Substitutions in a minibinder against a Pseudomonadota cytoplasmic protein

The binder covers the edge of a β-strand, the loop that follows it and one face of a neighboring helix on its target, a cytoplasmic protein from Pseudomonadota. The structures and the changes in binding described here are all computed, and none has been measured.

Target sequence: MPIFRLTIRHDDQLLGHFESDLPAALQAIRKIAASLSASGYSLDLLVAHSERRLLETGPDGVRMISREPLFAPAPLEQYLDSAP

Starting sequence of the 94-residue binder: MVRAVYRRFRLKGGGYLYVKIALRPSPRRDRRVRYTLHLRIGSIRFRFVMDMPSSRFRRRYLRLFRMVLEALAEVLEEEYGVSVSEVLELFEEV

Folding the sequences together gives this model.
Amino acid sequence: MPIFRLTIRHDDQLLGHFESDLPAALQAIRKIAASLSASGYSLDLLVAHSERRLLETGPDGVRMISREPLFAPAPLEQYLDSAP
Amino acid sequence: MVRAVYRRFRLKGGGYLYVKIALRPSPRRDRRVRYTLHLRIGSIRFRFVMDMPSSRFRRRYLRLFRMVLEALAEVLEEEYGVSVSEVLELFEEV
């Protein structure tokens, strides 16, 4: 199941992000993006279909050191084509 | 400094909404503060994360959380019976 991330900037400063992995995440992203764009925020959509895992081999076997979603840019404009 | 509020709301159709609002040191940079809203209904999760220059900016960033929650209000209130205003009131406790 993909993870969607909407990044939020103002005056070229990264303020934060919204994340969701539910099936209706795109509807939520459309509503959030429409509201924030109208208020002058800059938005980028990212999608993660997979994750990077960093493993370490030791005396007790293999352990997972880190796990991170691999976000890639997605075309936000295509998701907003039904917005005003 | 770490401050967190946890709240559970009973849903009219059964089950619970779990809410966490937290202020934590940001793992990204020294002296930044991470302001987080996490919502959970069963397996469904919403996570809003903001990195502020300091905690004194939290009223400015609260405006963003409000805009996001109000944009989601149709889903939260109609499908789950969640009061967005009650969730917003929890930010005053952090």
């Amino acid at each position: 199941m993909p993870i969607f991330r909407l990044t939020i900037r103002h005056d070229d400063q990264l303020l934060g992000h919204f994340e969701s992995d539910l099936p209706a995440a795109l509807q939520a992203i459309r509503k959030i993006a429409a509201s924030l764009s109208a208020s002058g925020y800059s938005l980028d959509l990212l999608v993660a279909h997979s994750e990077r895992r960093l493993l370490e081999t030791g005396p007790d076997g293999v352990r997972m050191i880190s796990r991170e979603p691999l976000f890639a840019p997605a075309p936000l404009e295509q998701y907003l084509d039904s917005a005003p | 400094m770490v401050r967190a509020v946890y709240r559970r709301f009973r849903l009219k159709g059964g089950g619970y909404l779990y809410v966490k609002i937290a202020l934590r040191p940001s793992p990204r940079r020294d002296r930044r503060v991470r302001y987080t809203l996490h919502l959970r209904i069963g397996s469904i999760r919403f996570r809003f994360v903001m990195d502020m220059p300091s905690s004194r900016f939290r009223r400015r960033y609260l405006r963003l959380f409000r805009m996001v929650l109000e944009a989601l209000a149709e889903v939260l209130e109609e499908e789950y019976g969640v009061s967005v205003s009650e969730v917003l009131e929890l930010f005053e406790e952090v």

In the starting model, the binder's fourth strand pairs with the target strand through backbone hydrogen bonds to Leu15, His17 and Glu19. The binder's first helix lies against target Ala28, Lys31, Ile32 and Leu36. Each variant is made from, and compared with, the best design so far, called the parent sequence.

Tyr61→Arg replaces a helix residue that rests against target Leu15. Computationally, the binder carrying it binds comparably to the parent sequence, which is retained. Arg61 finds no steady partner, suggesting that the tyrosine contact is dispensable or offset by small rearrangements elsewhere.

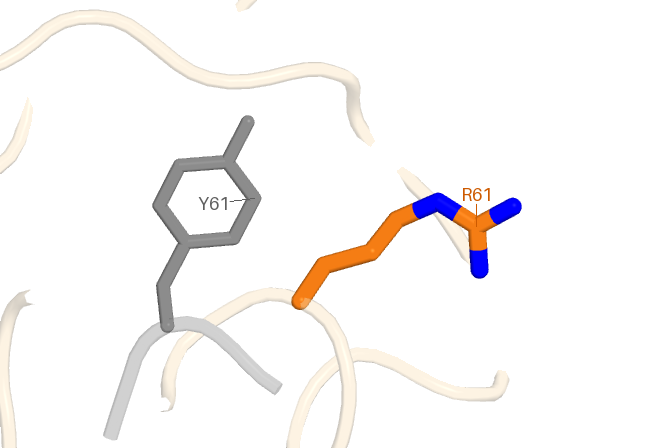
Tyr61→Arg, with the old binder laid onto the new pose, the old side chain gray and the new one orange; target residues, blue in close-ups, are too distant to be drawn here. Here and below, any dashes link polar atoms that lie close in one sampled model; the description keeps to bonds found in a majority of the models.

Met50→Asn alters a strand residue that also touches target Leu15. The variant's affinity is estimated to be lower than that of the parent sequence. Asn50 hydrogen-bonds to the backbone of target Leu14, but the binder shifts and loses hydrogen bonds to target Glu19 and Ser20. A short polar side chain probably seats the strand less well against leucine.

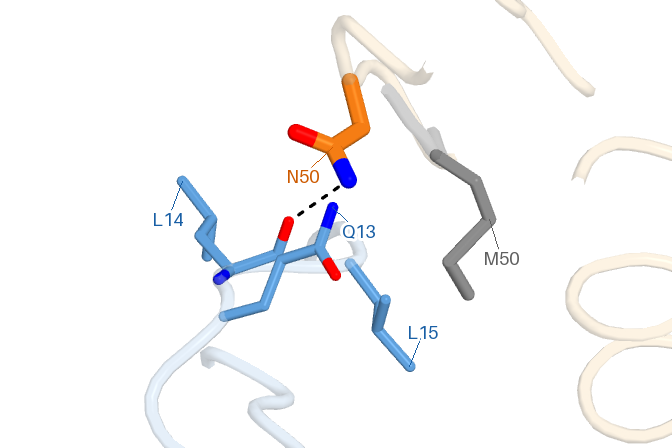
Met50→Asn near target Gln13, Leu14 and Leu15, with the old binder laid onto the new pose.

Binder Arg47 holds target Glu19 through both backbone pairing and a salt bridge. Consider Arg47→Tyr, which is predicted to worsen binding. The tyrosine lies against target His17, while both links to Glu19 and the backbone bonds to target His17 and Ser20 disappear. Disrupted strand pairing is the likely cost.

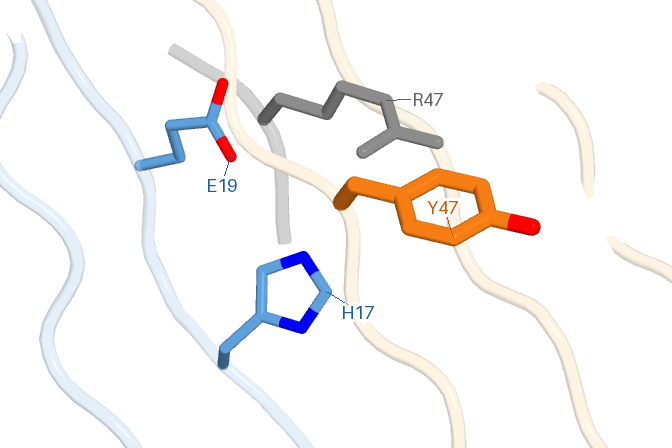
Arg47→Tyr with target His17 and Glu19.

Ala71→Met enlarges a helix residue nestled against target Lys31 and Ile32. The predicted verdict is an impaired binder. Met71 touches target Ser35 instead, and binder Tyr61 leaves target Leu15. The helices may approach too closely here to accommodate a long side chain.

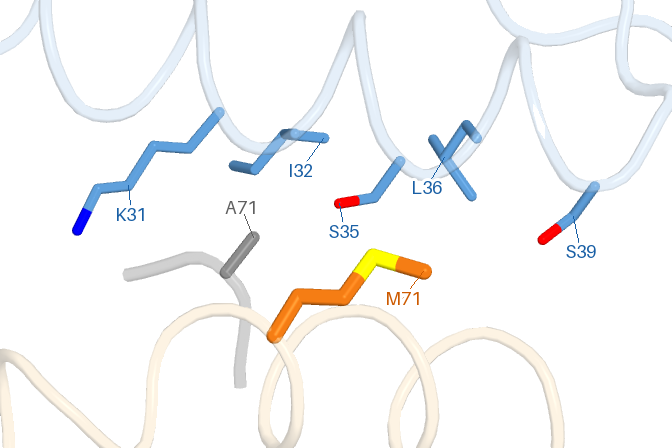
Ala71→Met with target Lys31, Ile32, Ser35, Leu36 and Ser39.

Phe48→His changes a strand residue whose ring meets target Phe18. It amounts to a downgrade in modelled binding. His48 only grazes target His17, the binder moves, and backbone bonds to target His17, Glu19 and Ser20 are lost. The nonpolar ring appears to brace the paired strands in a way that the smaller, more polar histidine cannot.

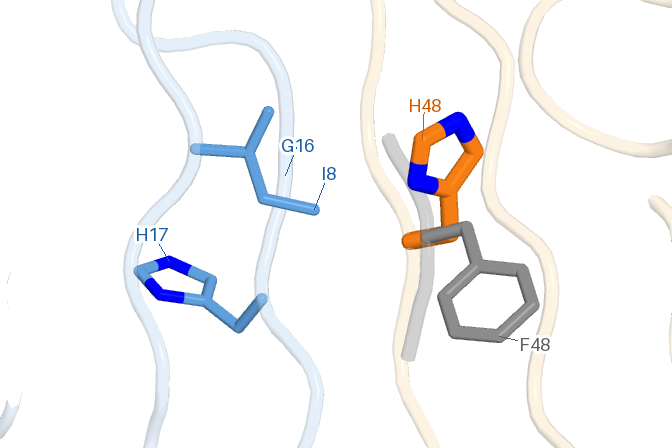
Phe48→His near target Ile8, Gly16 and His17, with the old binder laid onto the new pose.

Met67→Glu puts a charge on a helix position that contacts target Leu36 and Tyr41. Computationally, this binder performs about as well as the parent sequence, and methionine stays. Glu67 keeps the Leu36 contact and hydrogen-bonds to target Ser35, which may compensate for losing Tyr41.

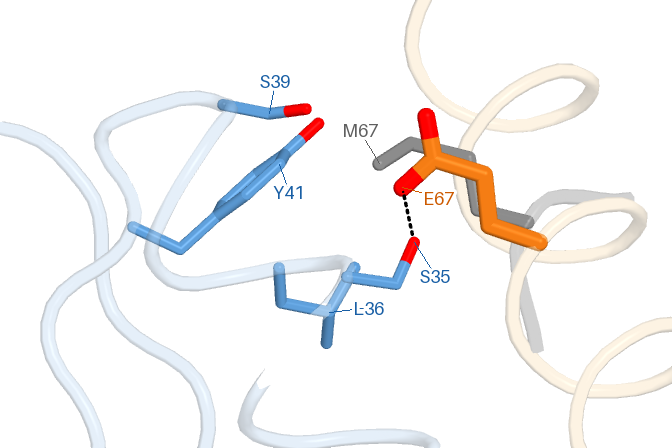
Met67→Glu with target Ser35, Leu36, Ser39 and Tyr41.

Val68→Ala trims a helix residue touching target Ile32. The estimated affinity is close to that of the parent sequence, which is again retained. Alanine still reaches Ile32, although binder Leu72 no longer does, so valine's extra bulk seems to contribute little.

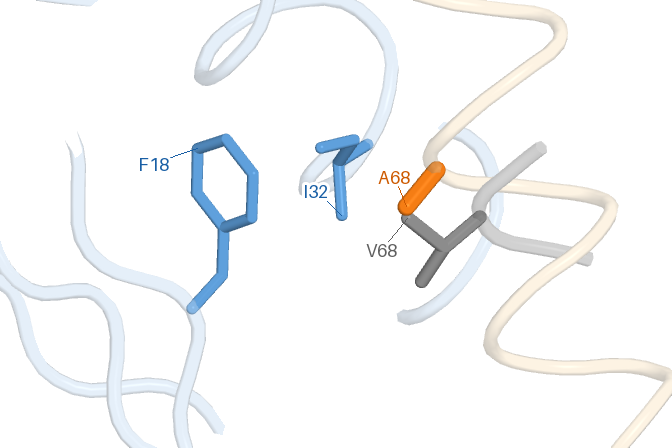
Val68→Ala with target Phe18 and Ile32.

Binder Gly42 sits in a loop with no lasting contact to the target. Consider Gly42→Glu, which is expected to improve binding and becomes part of the parent sequence. Glu42 also lacks a steady partner, while binder Met67 gains target Ser35 and binder Leu72 loses target Ala28. These contacts do not explain the gain, though the glutamate might restrain the loop or temper the binder's large positive charge.

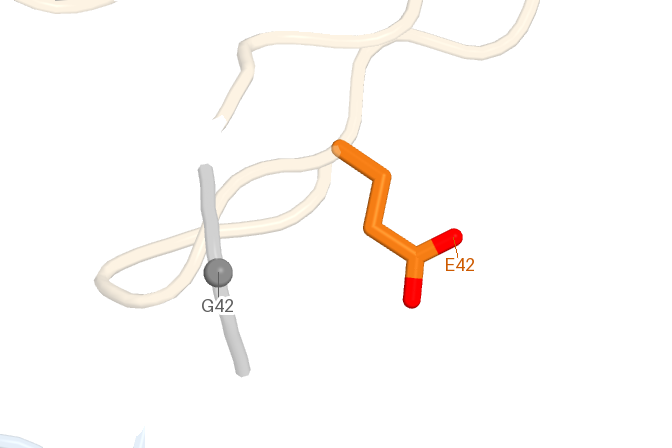
Gly42→Glu, with the old binder laid onto the new pose and no target residue near enough to draw.

Ala71→Glu introduces an acid where the binder helix meets target Lys31 and Ile32. The computed verdict is a weaker binder than the parent sequence. Glu71 touches both residues but forms no salt bridge with the lysine. The contacts alone give no explanation, but the similar result with methionine suggests a preference for a small side chain.

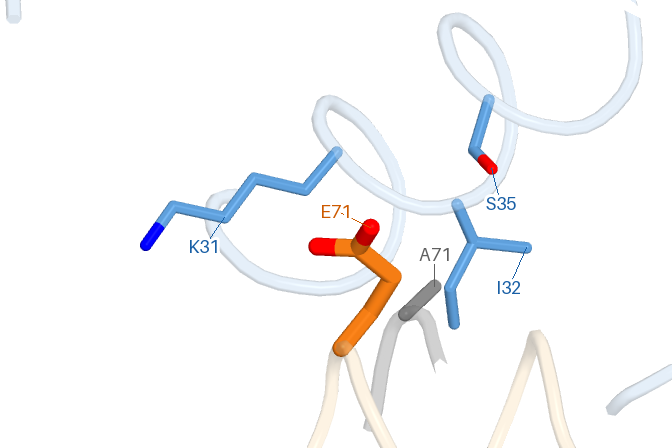
Ala71→Glu with target Lys31, Ile32 and Ser35.

Arg47→Tyr is now made in the sequence carrying Glu42, where the arginine still has its backbone bond and salt bridge to target Glu19. Here it is a predicted upgrade to binding and is carried forward. Tyr47 gives up the salt bridge but preserves the backbone bond, and no other contact is lost. The opposite outcomes of the same substitution suggest that tyrosine helps only when the strand pairing survives.

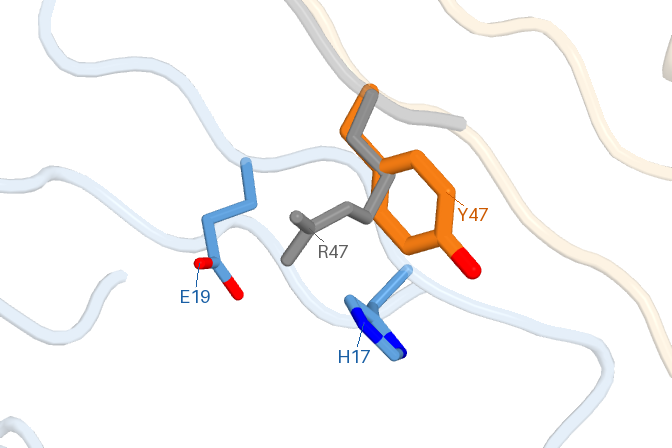
Arg47→Tyr in the Glu42 background, with target His17 and Glu19.

Arg45→Ala shortens a loop residue that forms a salt bridge with target Glu19 and backbone hydrogen bonds with target Ser20 and Asp21. Computationally, the variant compares unfavorably with the parent sequence. Ala45 keeps only the bond to Ser20. Arginine's positive charge probably helps hold the loop against this acidic patch.

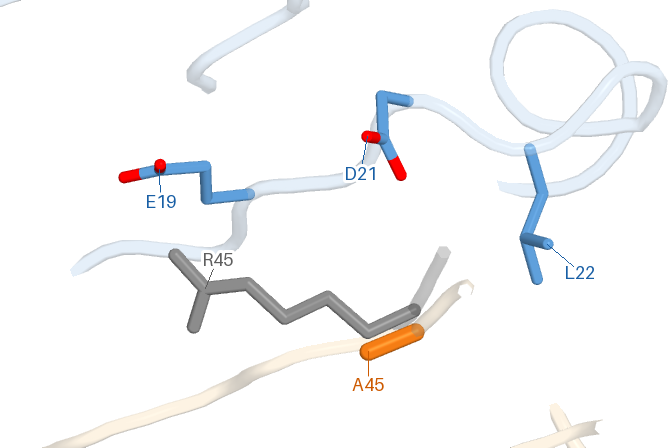
Arg45→Ala with target Glu19, Asp21 and Leu22.

Met67→Arg replaces a helix residue that now contacts target Ser35, Leu36 and Tyr41. Affinity is estimated to fall below that of the parent sequence. Arg67 retains Leu36 and hydrogen-bonds to target Ser39 and the Ser35 backbone, but loses Tyr41. Since glutamate lost Tyr41 without penalty in an earlier background, the cause may be added positive charge near target Lys31 or arginine's greater length.

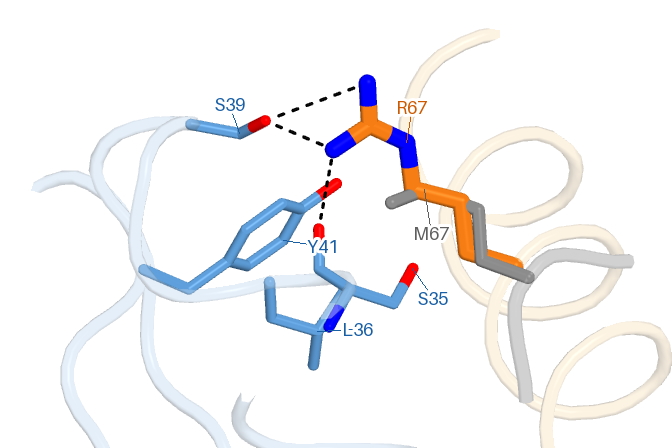
Met67→Arg with target Ser35, Leu36, Ser39 and Tyr41.

Arg60, in the binder helix, hydrogen-bonds to target His10. Consider Arg60→Tyr, which is predicted to worsen binding greatly. Tyr60 makes no stable contact, and across the interface binder Arg45 loses its bond to target Ser20 while binder Phe46 leaves target Ala24 and Ala28. The long, flexible hydrogen-bond donor may tether the helix in a way that a rigid ring cannot.

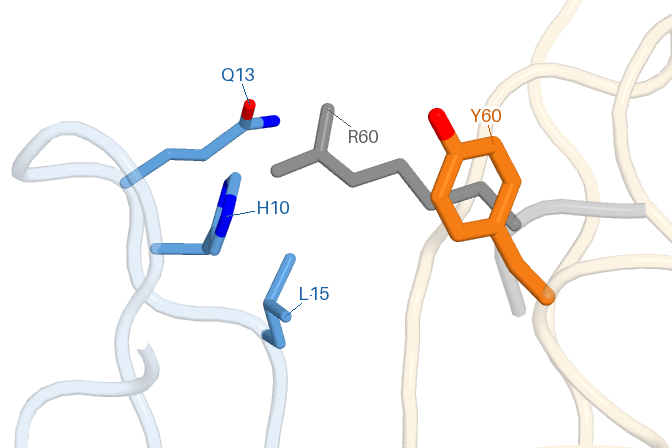
Arg60→Tyr with target His10, Gln13 and Leu15.

Ile44→Gly removes a loop side chain lying against target Asp21 and Leu22. The modelled verdict is an improved binder, which becomes the parent sequence. Gly44 only brushes Leu22, but neighboring binder Arg45 now settles against target Ile3, Glu19 and Ser20. Glycine's small size and flexibility may allow this closer fit, apparently outweighing losses that include the backbone bond between binder Asp51 and target Leu15.

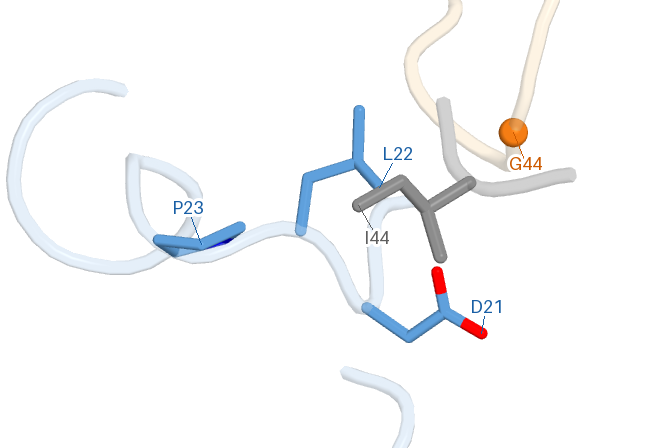
Ile44→Gly with target Asp21, Leu22 and Pro23.

Ser43→Gly alters the adjacent loop residue, which has only a glancing contact with target Leu22. It is a neutral substitution for predicted binding, and the parent sequence keeps serine. Gly43 has no persistent contact, consistent with the serine having added little.

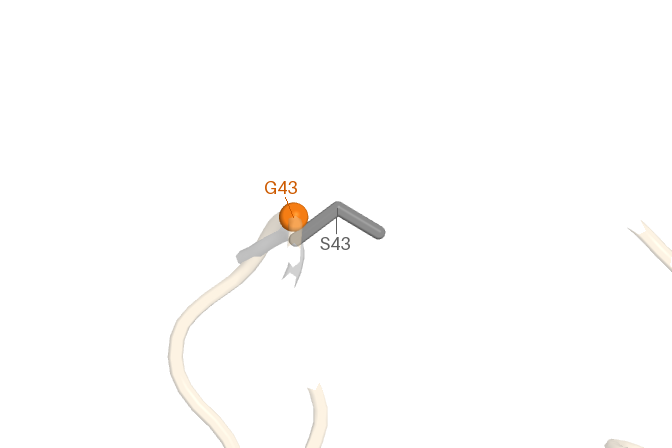
Ser43→Gly, with no target residue near enough to draw.

Phe46→Leu replaces a strand residue whose ring sits among target Phe18, Leu22 and Ala28. Computationally, this binder fares far worse than the parent sequence. Leu46 touches Phe18 and Leu22 but not Ala28, and binder Arg45 loses a salt bridge to target Asp21. Hydrophobicity alone seems insufficient, and the ring may be needed to span the gap between the target's strand and helix.

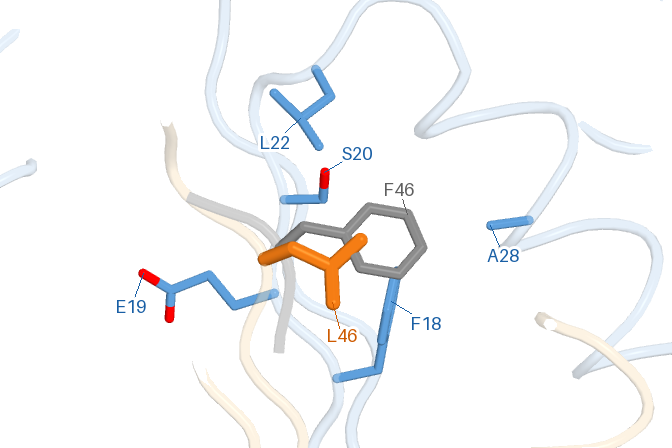
Phe46→Leu with target Phe18, Glu19, Ser20, Leu22 and Ala28.

Phe46→Arg exchanges the same ring, with its contacts to target Phe18, Leu22 and Ala28, for a long, charged side chain. The variant's affinity is estimated to be far lower than that of the parent sequence. Arg46 lies along target Phe18, Ser20 and Leu22 but also misses Ala28, and the salt bridge from binder Arg45 to target Asp21 is again lost. This supports a need for the ring's shape, with charge in a nonpolar site a possible further cost.

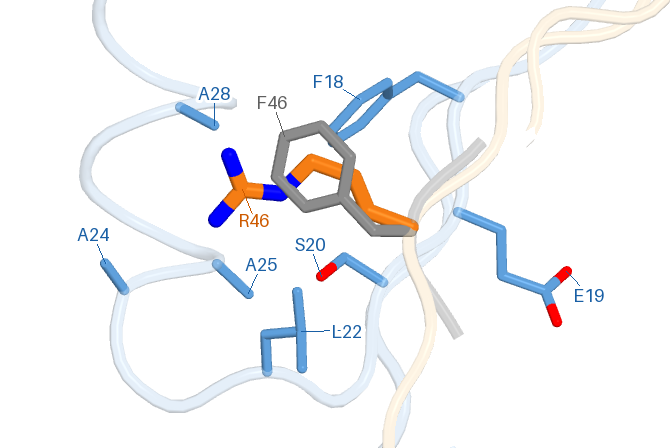
Phe46→Arg with target residues including Phe18, Ser20, Leu22 and Ala28.

Leu64, in the binder helix, fits among target Ile8, Leu15, Leu36 and Tyr41. Consider Leu64→Arg, which is expected to weaken binding and is not kept. Arg64 hydrogen-bonds to target His10 and still touches Leu15, but leaves the rest of the cluster. The new polar bond probably does not repay the lost hydrophobic contact.

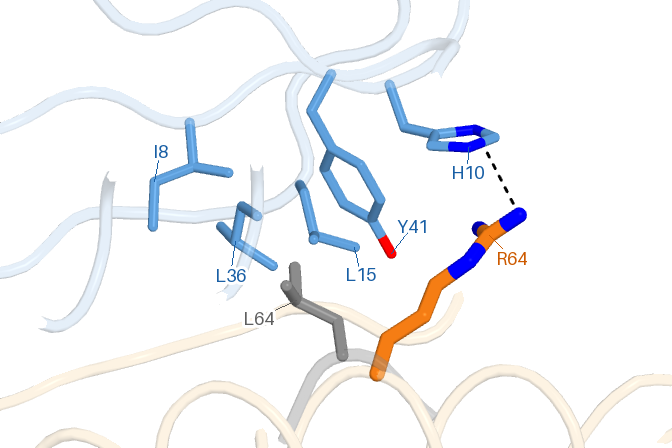
Leu64→Arg with target Ile8, His10, Leu15, Leu36 and Tyr41.

The best design overall carries Gly42→Glu + Ile44→Gly + Arg47→Tyr. It is predicted to bind far better than the starting design, and its interface is modelled with confidence.

Final sequence: MVRAVYRRFRLKGGGYLYVKIALRPSPRRDRRVRYTLHLRIESGRFYFVMDMPSSRFRRRYLRLFRMVLEALAEVLEEEYGVSVSEVLELFEEV

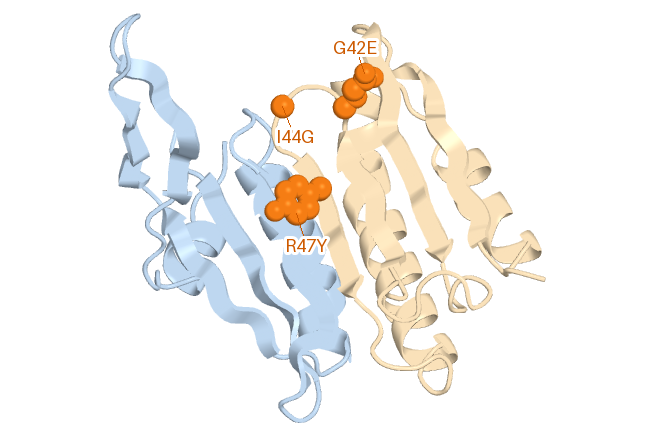
The whole final complex, with the target pale blue, the binder pale orange and the substitutions Gly42→Glu + Ile44→Gly + Arg47→Tyr as orange spheres.

Against this target, the predictions favor a binder strand whose positions 47 and 49 pair with the backbone of target Glu19 and His17. Phenylalanines at binder positions 46 and 48 support that pairing by meeting target Phe18, as does a nonpolar Met50 beside target Leu15. Tyrosine is preferred to arginine at 47 in the Glu42 background, where the pairing holds. In the binder loop, the predictions favor Arg45 against the acidic target Glu19 and Asp21, glycine at 44 and, for reasons the contacts leave open, glutamate at 42.

On the binder helix, they favor a hydrogen-bonding arginine at 60, leucine at 64 in the target's hydrophobic cluster and a small residue at 71. There is some latitude at binder positions 43, 61 and 68, and position 67 tolerates glutamate but not arginine. The largest predicted losses come from replacing Phe46 or Arg60. Polar replacements at 48, 50 and 64 are also disfavored, even where they add a hydrogen bond.